# Mutating a nanobody against a cupin domain protein

The target is a cupin domain-containing protein from Hyphomicrobiales.

Target sequence: MPRPLLIDPKDCADEKWSDPNRGSYRYRQMLSSSVTDSDSFAAGIMAFSAGDQWAVHRHPEAEIYFGLEGEADVEVDGRLYRLKPETLLFIPGGSFHGVPPTPGRFRFFYAFATDRLENISYTFRDEA

Starting nanobody, numbered sequentially rather than by an antibody scheme: QVQLQESGGGLVQAGGSLRLSCAASGTSSSIYWMGWYRQAPGKEREFVATILDTGYTPYADSVKGRFTISRDNAKNTVYLQMNSLKPEDTAVYYCAVQLSSGSSRTYWGQGTQVTVSS

Backbone model:
Amino acid sequence: MPRPLLIDPKDCADEKWSDPNRGSYRYRQMLSSSVTDSDSFAAGIMAFSAGDQWAVHRHPEAEIYFGLEGEADVEVDGRLYRLKPETLLFIPGGSFHGVPPTPGRFRFFYAFATDRLENISYTFRDEA
Amino acid sequence: QVQLQESGGGLVQAGGSLRLSCAASGTSSSIYWMGWYRQAPGKEREFVATILDTGYTPYADSVKGRFTISRDNAKNTVYLQMNSLKPEDTAVYYCAVQLSSGSSRTYWGQGTQVTVSS
């Protein structure tokens, strides 16, 4: 049975996507059953330096992005949405989404409606 | 199968100009974004500029006001006009693209050398 957790991102591992040609950002898994005692959410922070990108993809799980630092466009189903601090973007399950190369430093909180990040089946646009 | 052909590099004096070109071939897909990254000896590859199919053109702070990116969609070609060149701009410049359909991974050119002498 999961217990309350207080998680500081400074205590989380700094990770990279496995294929830098699909995603060149860094992220910190803060809540996921693979790294914490949780059962309903996978959540963390994604961080982009200038020119970092996240290739357009989809997964069944719905997702939110909540802006923390910087501004950049996020593509969802072919439309660009400007994400900035204290702005929330809801990404429906199955929607194609990605982050084109950012102009500068850009960070957001992400959360998935699933208990474990590693169980998410990513389908990149070229694979659909 | 996407092939990128860069051209326009060379040796130039500080304050001079160069124009880089990169043509993408081997695909029937439109191109989502095209861009330029650079790598100086002993440094990590760094962002220079990109241009999206919407016309949005983010630039690195170090090149704003000096470099201009543009694209010709009919030729699947991206250009980088580099003005007021500085010795710090010396690097191998790499073309990068991501397709709108087909493979969504980033494709990289082999690079073209730009050397700015004082």

Every structure and binding outcome here comes from computer prediction, not measurement.

## 1. What do Pro58Leu and Arg105Thr do together?

This variant scores about level with the starting design, so neither mutation is kept. In the binder's CDR2 loop, Leu58 rests against the target's Pro103 just as proline did. In CDR3, Arg105 only grazes the target's Asp19, Asn21 and Arg22, and threonine is similarly peripheral. A new hydrogen bond from the binder's Leu99 backbone to the target's Arg125 brings no clear benefit.

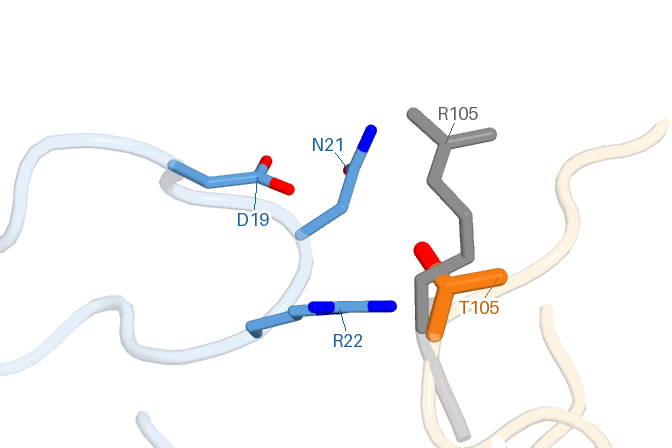
Arg105Thr beside the target's Asp19, Asn21 and Arg22, with the old side chain in gray, the new one in orange and target residues in blue. Throughout, dashed lines are the polar contacts of just the one model drawn; the text follows the consensus of the predictions, so the two can differ.

## 2. How does the binder respond to Tyr56Asp and Thr106Gln?

The pair scores far below the starting design and is dropped. Tyr56, in CDR2, makes only glancing contact. Thr106, in CDR3, sits against the target's Asn21 and hydrogen-bonds to its backbone through both its own backbone and its side chain. A longer glutamine could spoil that close fit, while Asp56 would bring negative charge toward the target's Asp73. The variant has no reliable predicted binding position, so both explanations are guesses.

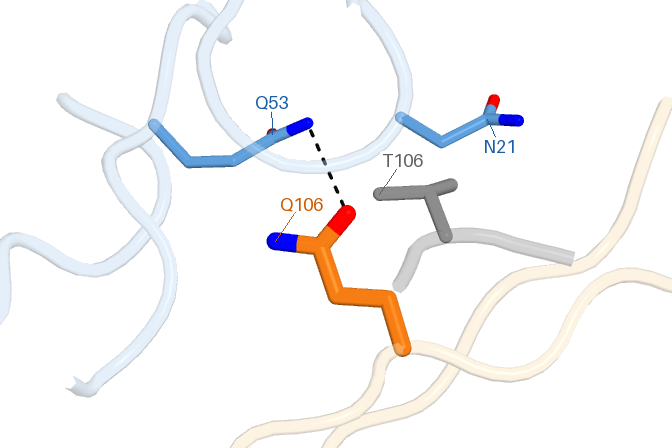
Thr106Gln with the target's Asn21 and Gln53.

## 3. What happens with Ser103Asn and Ser104Gly?

The variant is predicted to bind more tightly than the start and becomes the best design so far. Originally, Ser103 leans on the target's Asp126, and Ser104 hydrogen-bonds to Arg22 and Asp126. Now Asn103 holds Arg22 through its side chain and backbone, and pairs backbones with the target's Arg125. Gly104 merely skims the surface, and the binder's Gly102 gives up its backbone bond to Asp126.

Glycine's flexibility may let CDR3 settle where asparagine can make these bonds, though the mutations' contributions cannot be separated.

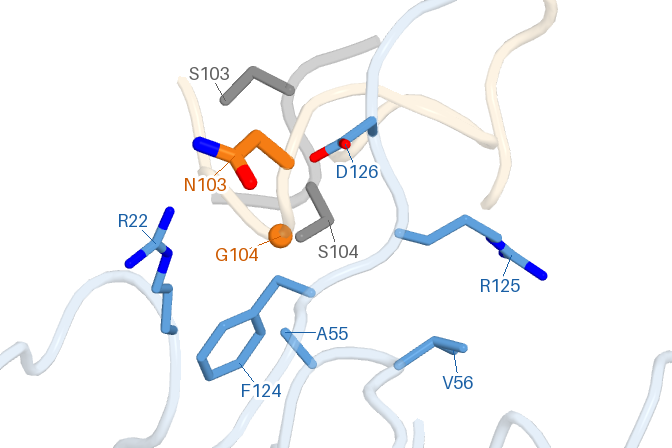
Ser103Asn and Ser104Gly among the target's Arg22, Phe124, Arg125 and Asp126.

## 4. What does Ser100Arg change?

Ser100Arg outperforms the best design so far in silico and is carried forward. The serine, in CDR3, reaches the target's Arg125 through a backbone hydrogen bond. Arginine instead forms a salt bridge with the target's Glu75, and the binder's Tyr107 gains a hydrogen bond to the target's Glu127. The improvement belongs to this single mutation, probably because a long, positive side chain suits the acidic residues nearby.

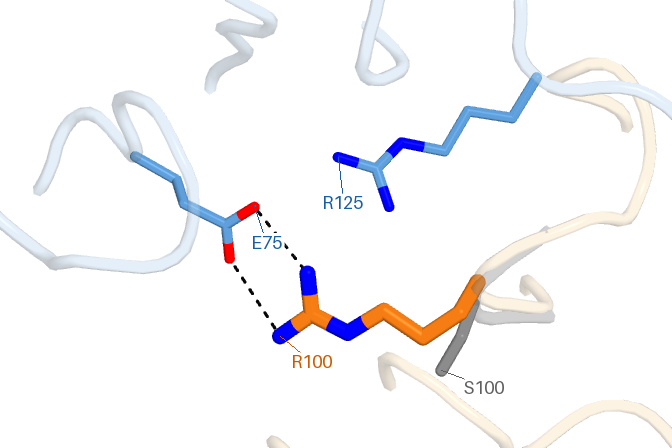
Ser100Arg with the target's Glu75 and Arg125.

## 5. Where do Thr54Asn and Gly104Asn lead?

Predicted binding is essentially unchanged, and the best design so far stands. Position 54, in CDR2, brushes the target's Leu80 with either side chain. Asn104 does more than glycine, hydrogen-bonding to the target's Arg22 and the backbone of Val56 while lying against Arg125.

Elsewhere, the binder's Arg105 gains a salt bridge to the target's Asp19, but its Tyr32 and Trp33 lose some packing and its Ser101 loses a backbone bond to the target's Glu127. Gains and losses may simply cancel.

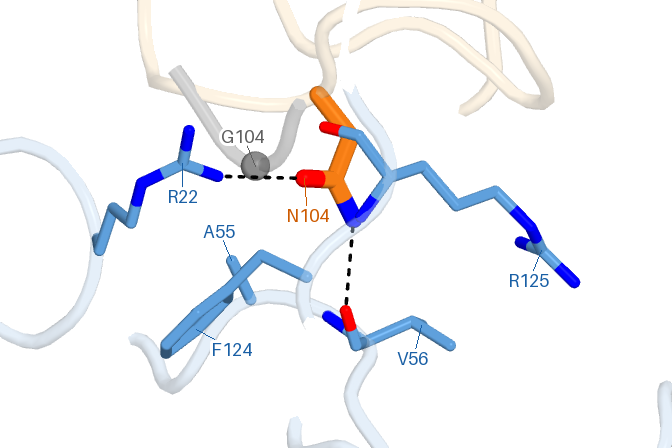
Gly104Asn near the target's Arg22, Val56 and Arg125.

## 6. What comes of Tyr32Arg with Gly104Leu?

This combination is expected to hurt badly and is set aside. In the best design so far, Tyr32 of CDR1 nestles against the target's Val56, Glu75 and Pro100 and hydrogen-bonds to Glu75. Arginine could in principle pair with that glutamate, but it lacks the aromatic ring. Leucine, meanwhile, may crowd or stiffen CDR3. No dependable complex emerges to show which matters.

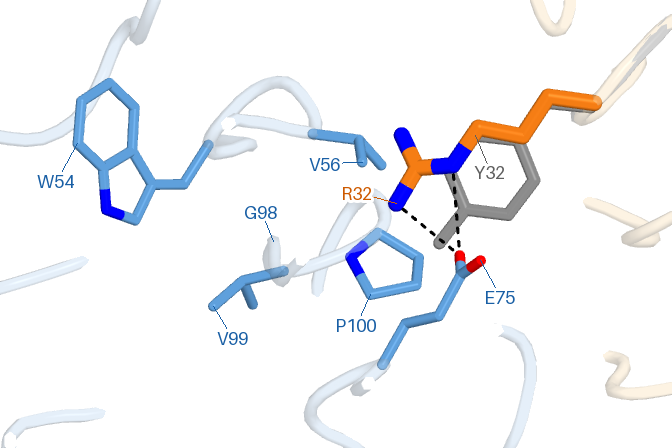
Tyr32Arg with target residues including Val56, Glu75 and Pro100.

## 7. How does Asn103Glu fare on its own?

It underperforms the best design so far in silico, so Asn103 stays. Glutamate preserves the backbone bonds to the target's Arg22 and Arg125 and even forms a salt bridge with Arg22. However, it also presses its negative charge close to the target's Asp126, and the binder's Gln98 loses contact with the target's Ala55. The acidic surroundings may cost more than the salt bridge returns.

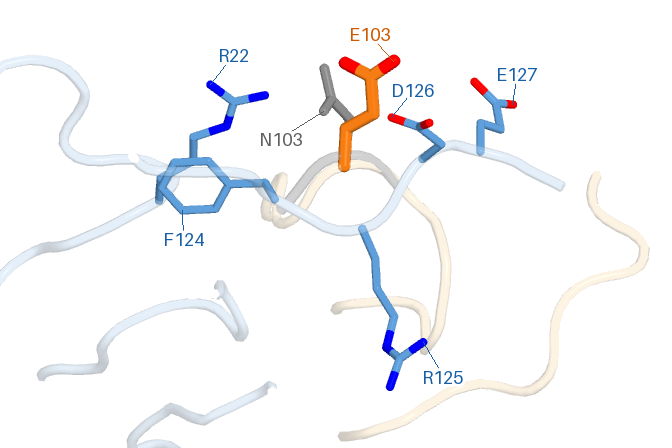
Asn103Glu beside the target's Arg22, Arg125, Asp126 and Glu127.

## 8. What about Tyr32Gly and Gly104Gln?

The variant is predicted to bind much more weakly than the best design so far and is discarded. It cannot be placed on the target with confidence. Glycine removes both the ring and the hydroxyl that Tyr32 offers the target's Glu75, a plausible cause. Yet, as in variant 6, the binder's position 104 grows at the same time, so the blame remains unresolved.

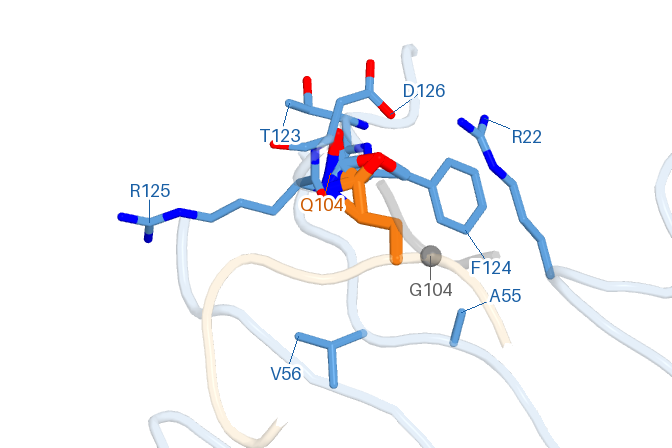
Gly104Gln among target residues including Arg22, Val56, Phe124 and Arg125.

## 9. What is the effect of Tyr56Arg and Arg105Ile?

Together they score above the best design so far, and both are kept. Tyr56 hardly engages the target, whereas Arg56 makes a salt bridge with its Asp73 and lies along Leu80, despite the target's positive Arg82 nearby. At position 105, an arginine close to the target's like-charged Arg22 gives way to an isoleucine that packs against it.

The binder's Arg100 also switches its salt bridge from Glu75 to the target's Glu127 and pairs backbones with it, while coming near the positive Arg125. Better charge matching at 56, 105 or both could explain the gain.

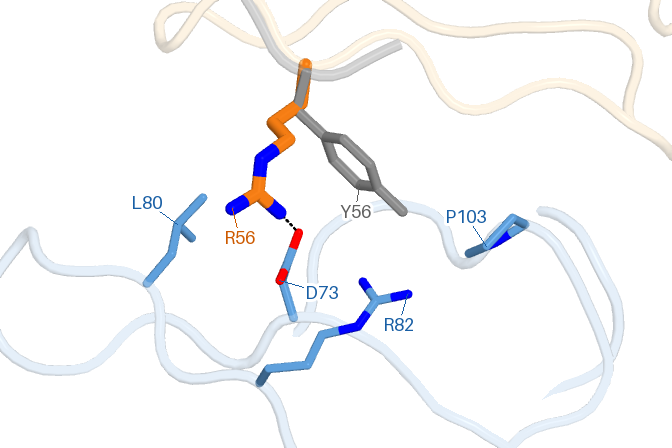
Tyr56Arg with the target's Asp73, Leu80, Arg82 and Pro103.

## 10. How do Leu52Arg and Tyr59Gly play out?

These CDR2 mutations underperform by a wide margin in silico, leaving the best design so far in place. Leu52 normally covers the target's Pro100, and Tyr59 lies at the fringe near Pro103. Neither replacement keeps a consistent contact. The nanobody shifts, and its Trp33, Thr54 and Pro58 come away from the target's Gln53, Leu80 and Pro103, respectively. A charge may be unwelcome on this nonpolar patch, or glycine may loosen CDR2.

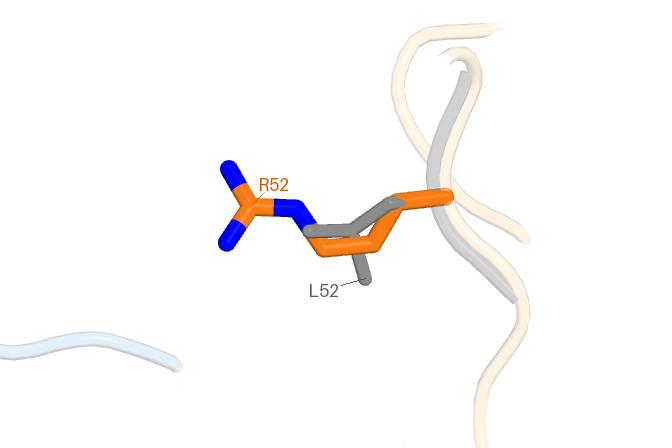
Leu52Arg, with the old binder overlaid on the new pose and no target residue near enough to draw.

## 11. What follows from Asn103Asp and Gly104Glu?

Much weaker binding is predicted than for the best design so far, and neither mutation is adopted. Asp103 retains the backbone bond to the target's Arg22 but loses the one to Arg125. Glu104, unlike the lightly touching glycine, packs against Phe124 and forms a salt bridge with Arg125.

Beyond these positions, the binder's Gln98 loses its hydrogen bond to the target's Gln53, and Arg100 swings from Glu127 back to Glu75. Adjacent acids seem to disturb how CDR3 sits.

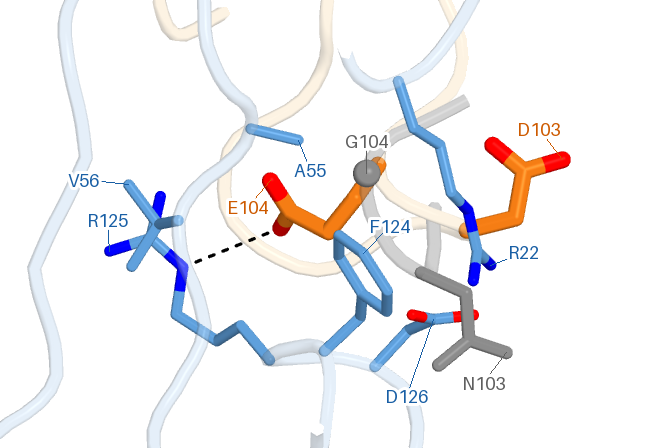
Asn103Asp and Gly104Glu near the target's Arg22, Phe124, Arg125 and Asp126.

## 12. What do Trp33Tyr and Thr106Pro bring?

The variant scores far below the best design so far and goes no further. Trp33, in CDR1, spans the target's Gln53 and Pro101, which a smaller ring may cover less well. Proline at 106 has neither a backbone NH nor a hydroxyl, so it cannot reproduce all of threonine's bonding to the target's Asn21. The modelled complex is too uncertain to confirm either idea.

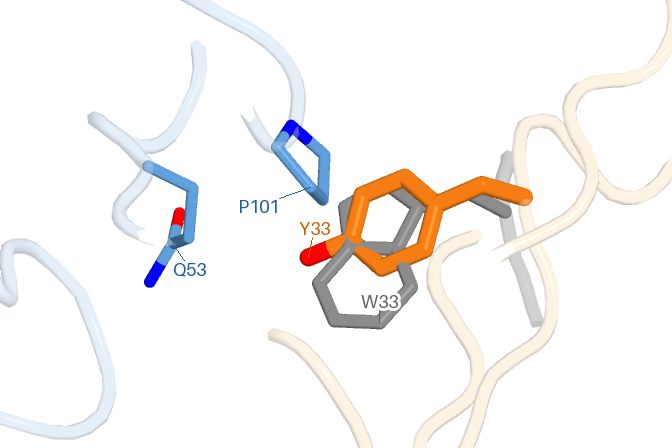
Trp33Tyr with the target's Gln53 and Pro101.

## 13. How does Tyr32Phe with Arg56Leu compare?

This pair is expected to hurt greatly, so the best design so far is unchanged. Phe32 still lies against the target's Glu75 and touches Pro100, but without a hydroxyl it cannot hydrogen-bond to the glutamate. Leu56 forfeits the salt bridge with the target's Asp73 and the packing on Leu80. Each mutation takes a polar partner from an acidic residue, which probably accounts for the drop, in unknown proportions.

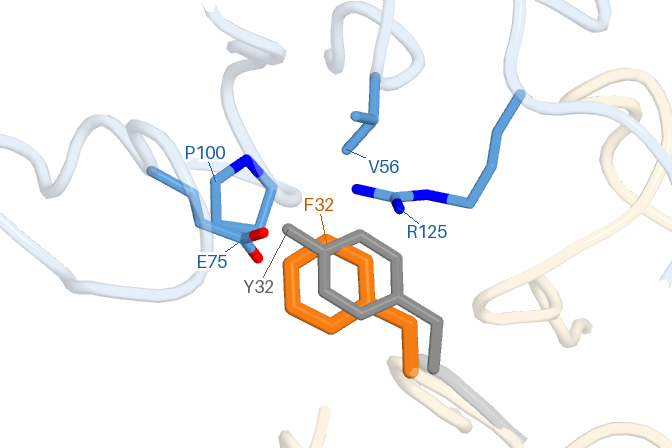
Tyr32Phe beside the target's Val56, Glu75, Pro100 and Arg125.

## 14. What results from Leu52Ser and Ser101Ile?

The variant roughly ties with the best design so far in silico and is not kept. Ser52 lets go of the target's Pro100. Ile101, in CDR3, extends serine's contact with the target's Glu127 across Arg125 and Asp126, while the binder's Arg100 returns to Glu75.

The added packing may offset the loss, or Leu52 may contribute little. Either way, losing the Pro100 contact seems unlikely to be the whole story of variant 10.

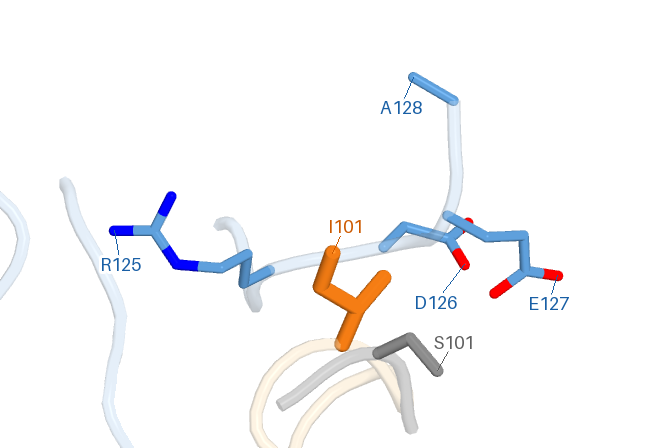
Ser101Ile along the target's Arg125, Asp126, Glu127 and Ala128.

## 15. What does Asn103Asp do alone?

Asn103Asp scores below the best design so far, so asparagine remains. Aspartate keeps the backbone bonds to the target's Arg22 and Arg125 and adds a salt bridge to Arg22. It no longer rests on Asp126, though, and the binder's Arg100 trades Glu127 for Glu75.

Both acids thus underperform at 103, suggesting that negative charge fits poorly here, although only glutamate shows a close encounter with Asp126's charge. The drop is smaller than in variant 11, implying that Gly104Glu adds harm there.

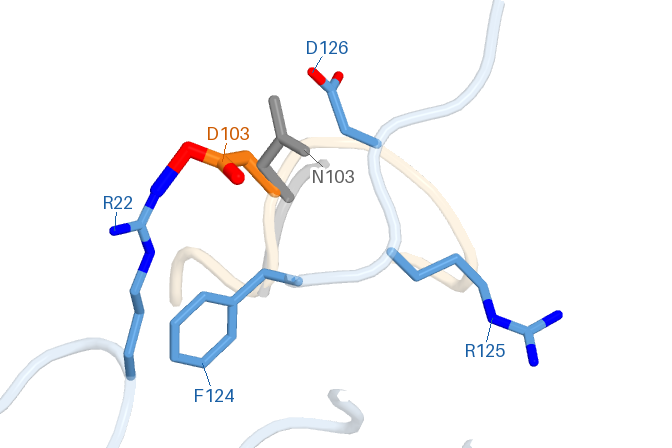
Asn103Asp with the target's Arg22, Phe124, Arg125 and Asp126.

## Which design comes out on top?

Variant 9 is the overall best, carrying Tyr56Arg, Ser100Arg, Ser103Asn, Ser104Gly and Arg105Ile. It scores far above the starting nanobody, and its interface is predicted with confidence.

Final sequence: QVQLQESGGGLVQAGGSLRLSCAASGTSSSIYWMGWYRQAPGKEREFVATILDTGRTPYADSVKGRFTISRDNAKNTVYLQMNSLKPEDTAVYYCAVQLRSGNGITYWGQGTQVTVSS

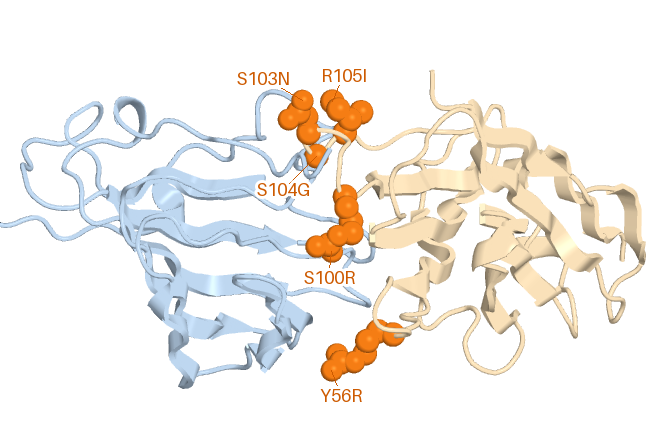
The whole final complex, with the target in pale blue, the binder in pale orange and side chains that differ from the start as orange spheres.

## What does this target want from a binder?

The predictions favor positive or hydrogen-bonding partners for the target's acidic residues. Arg100, which can reach Glu75 or Glu127, has the most direct support. Arg56 facing Asp73 and Tyr32 facing Glu75 fit the same pattern, although their evidence comes from paired mutations.

Near the target's Arg22 and Asp126, the favored CDR3 is uncharged: Asn103 for hydrogen bonding, Gly104 for presumed flexibility and Ile105 for packing. Asparagine also appears tolerable at 104.

The rest of the modelled interface is inherited from the start. The binder's Trp33, Thr50, Leu52 and Pro58 cover the target's Pro100, Pro101 and Pro103, with some latitude at 52 and 58. Framework aromatics Tyr37 and Phe47 meet the target's loop around Gly51. Gln98 hydrogen-bonds to the target's Gln53, and Thr106 and Trp108 to its Asn21.

The predictions argue against acids at binder positions 103 and 104, even when they form salt bridges. With less certainty about the individual cause, they also discourage replacing Tyr32, Trp33 or Thr106, putting leucine or glutamine at 104, and combining Arg52 with Gly59.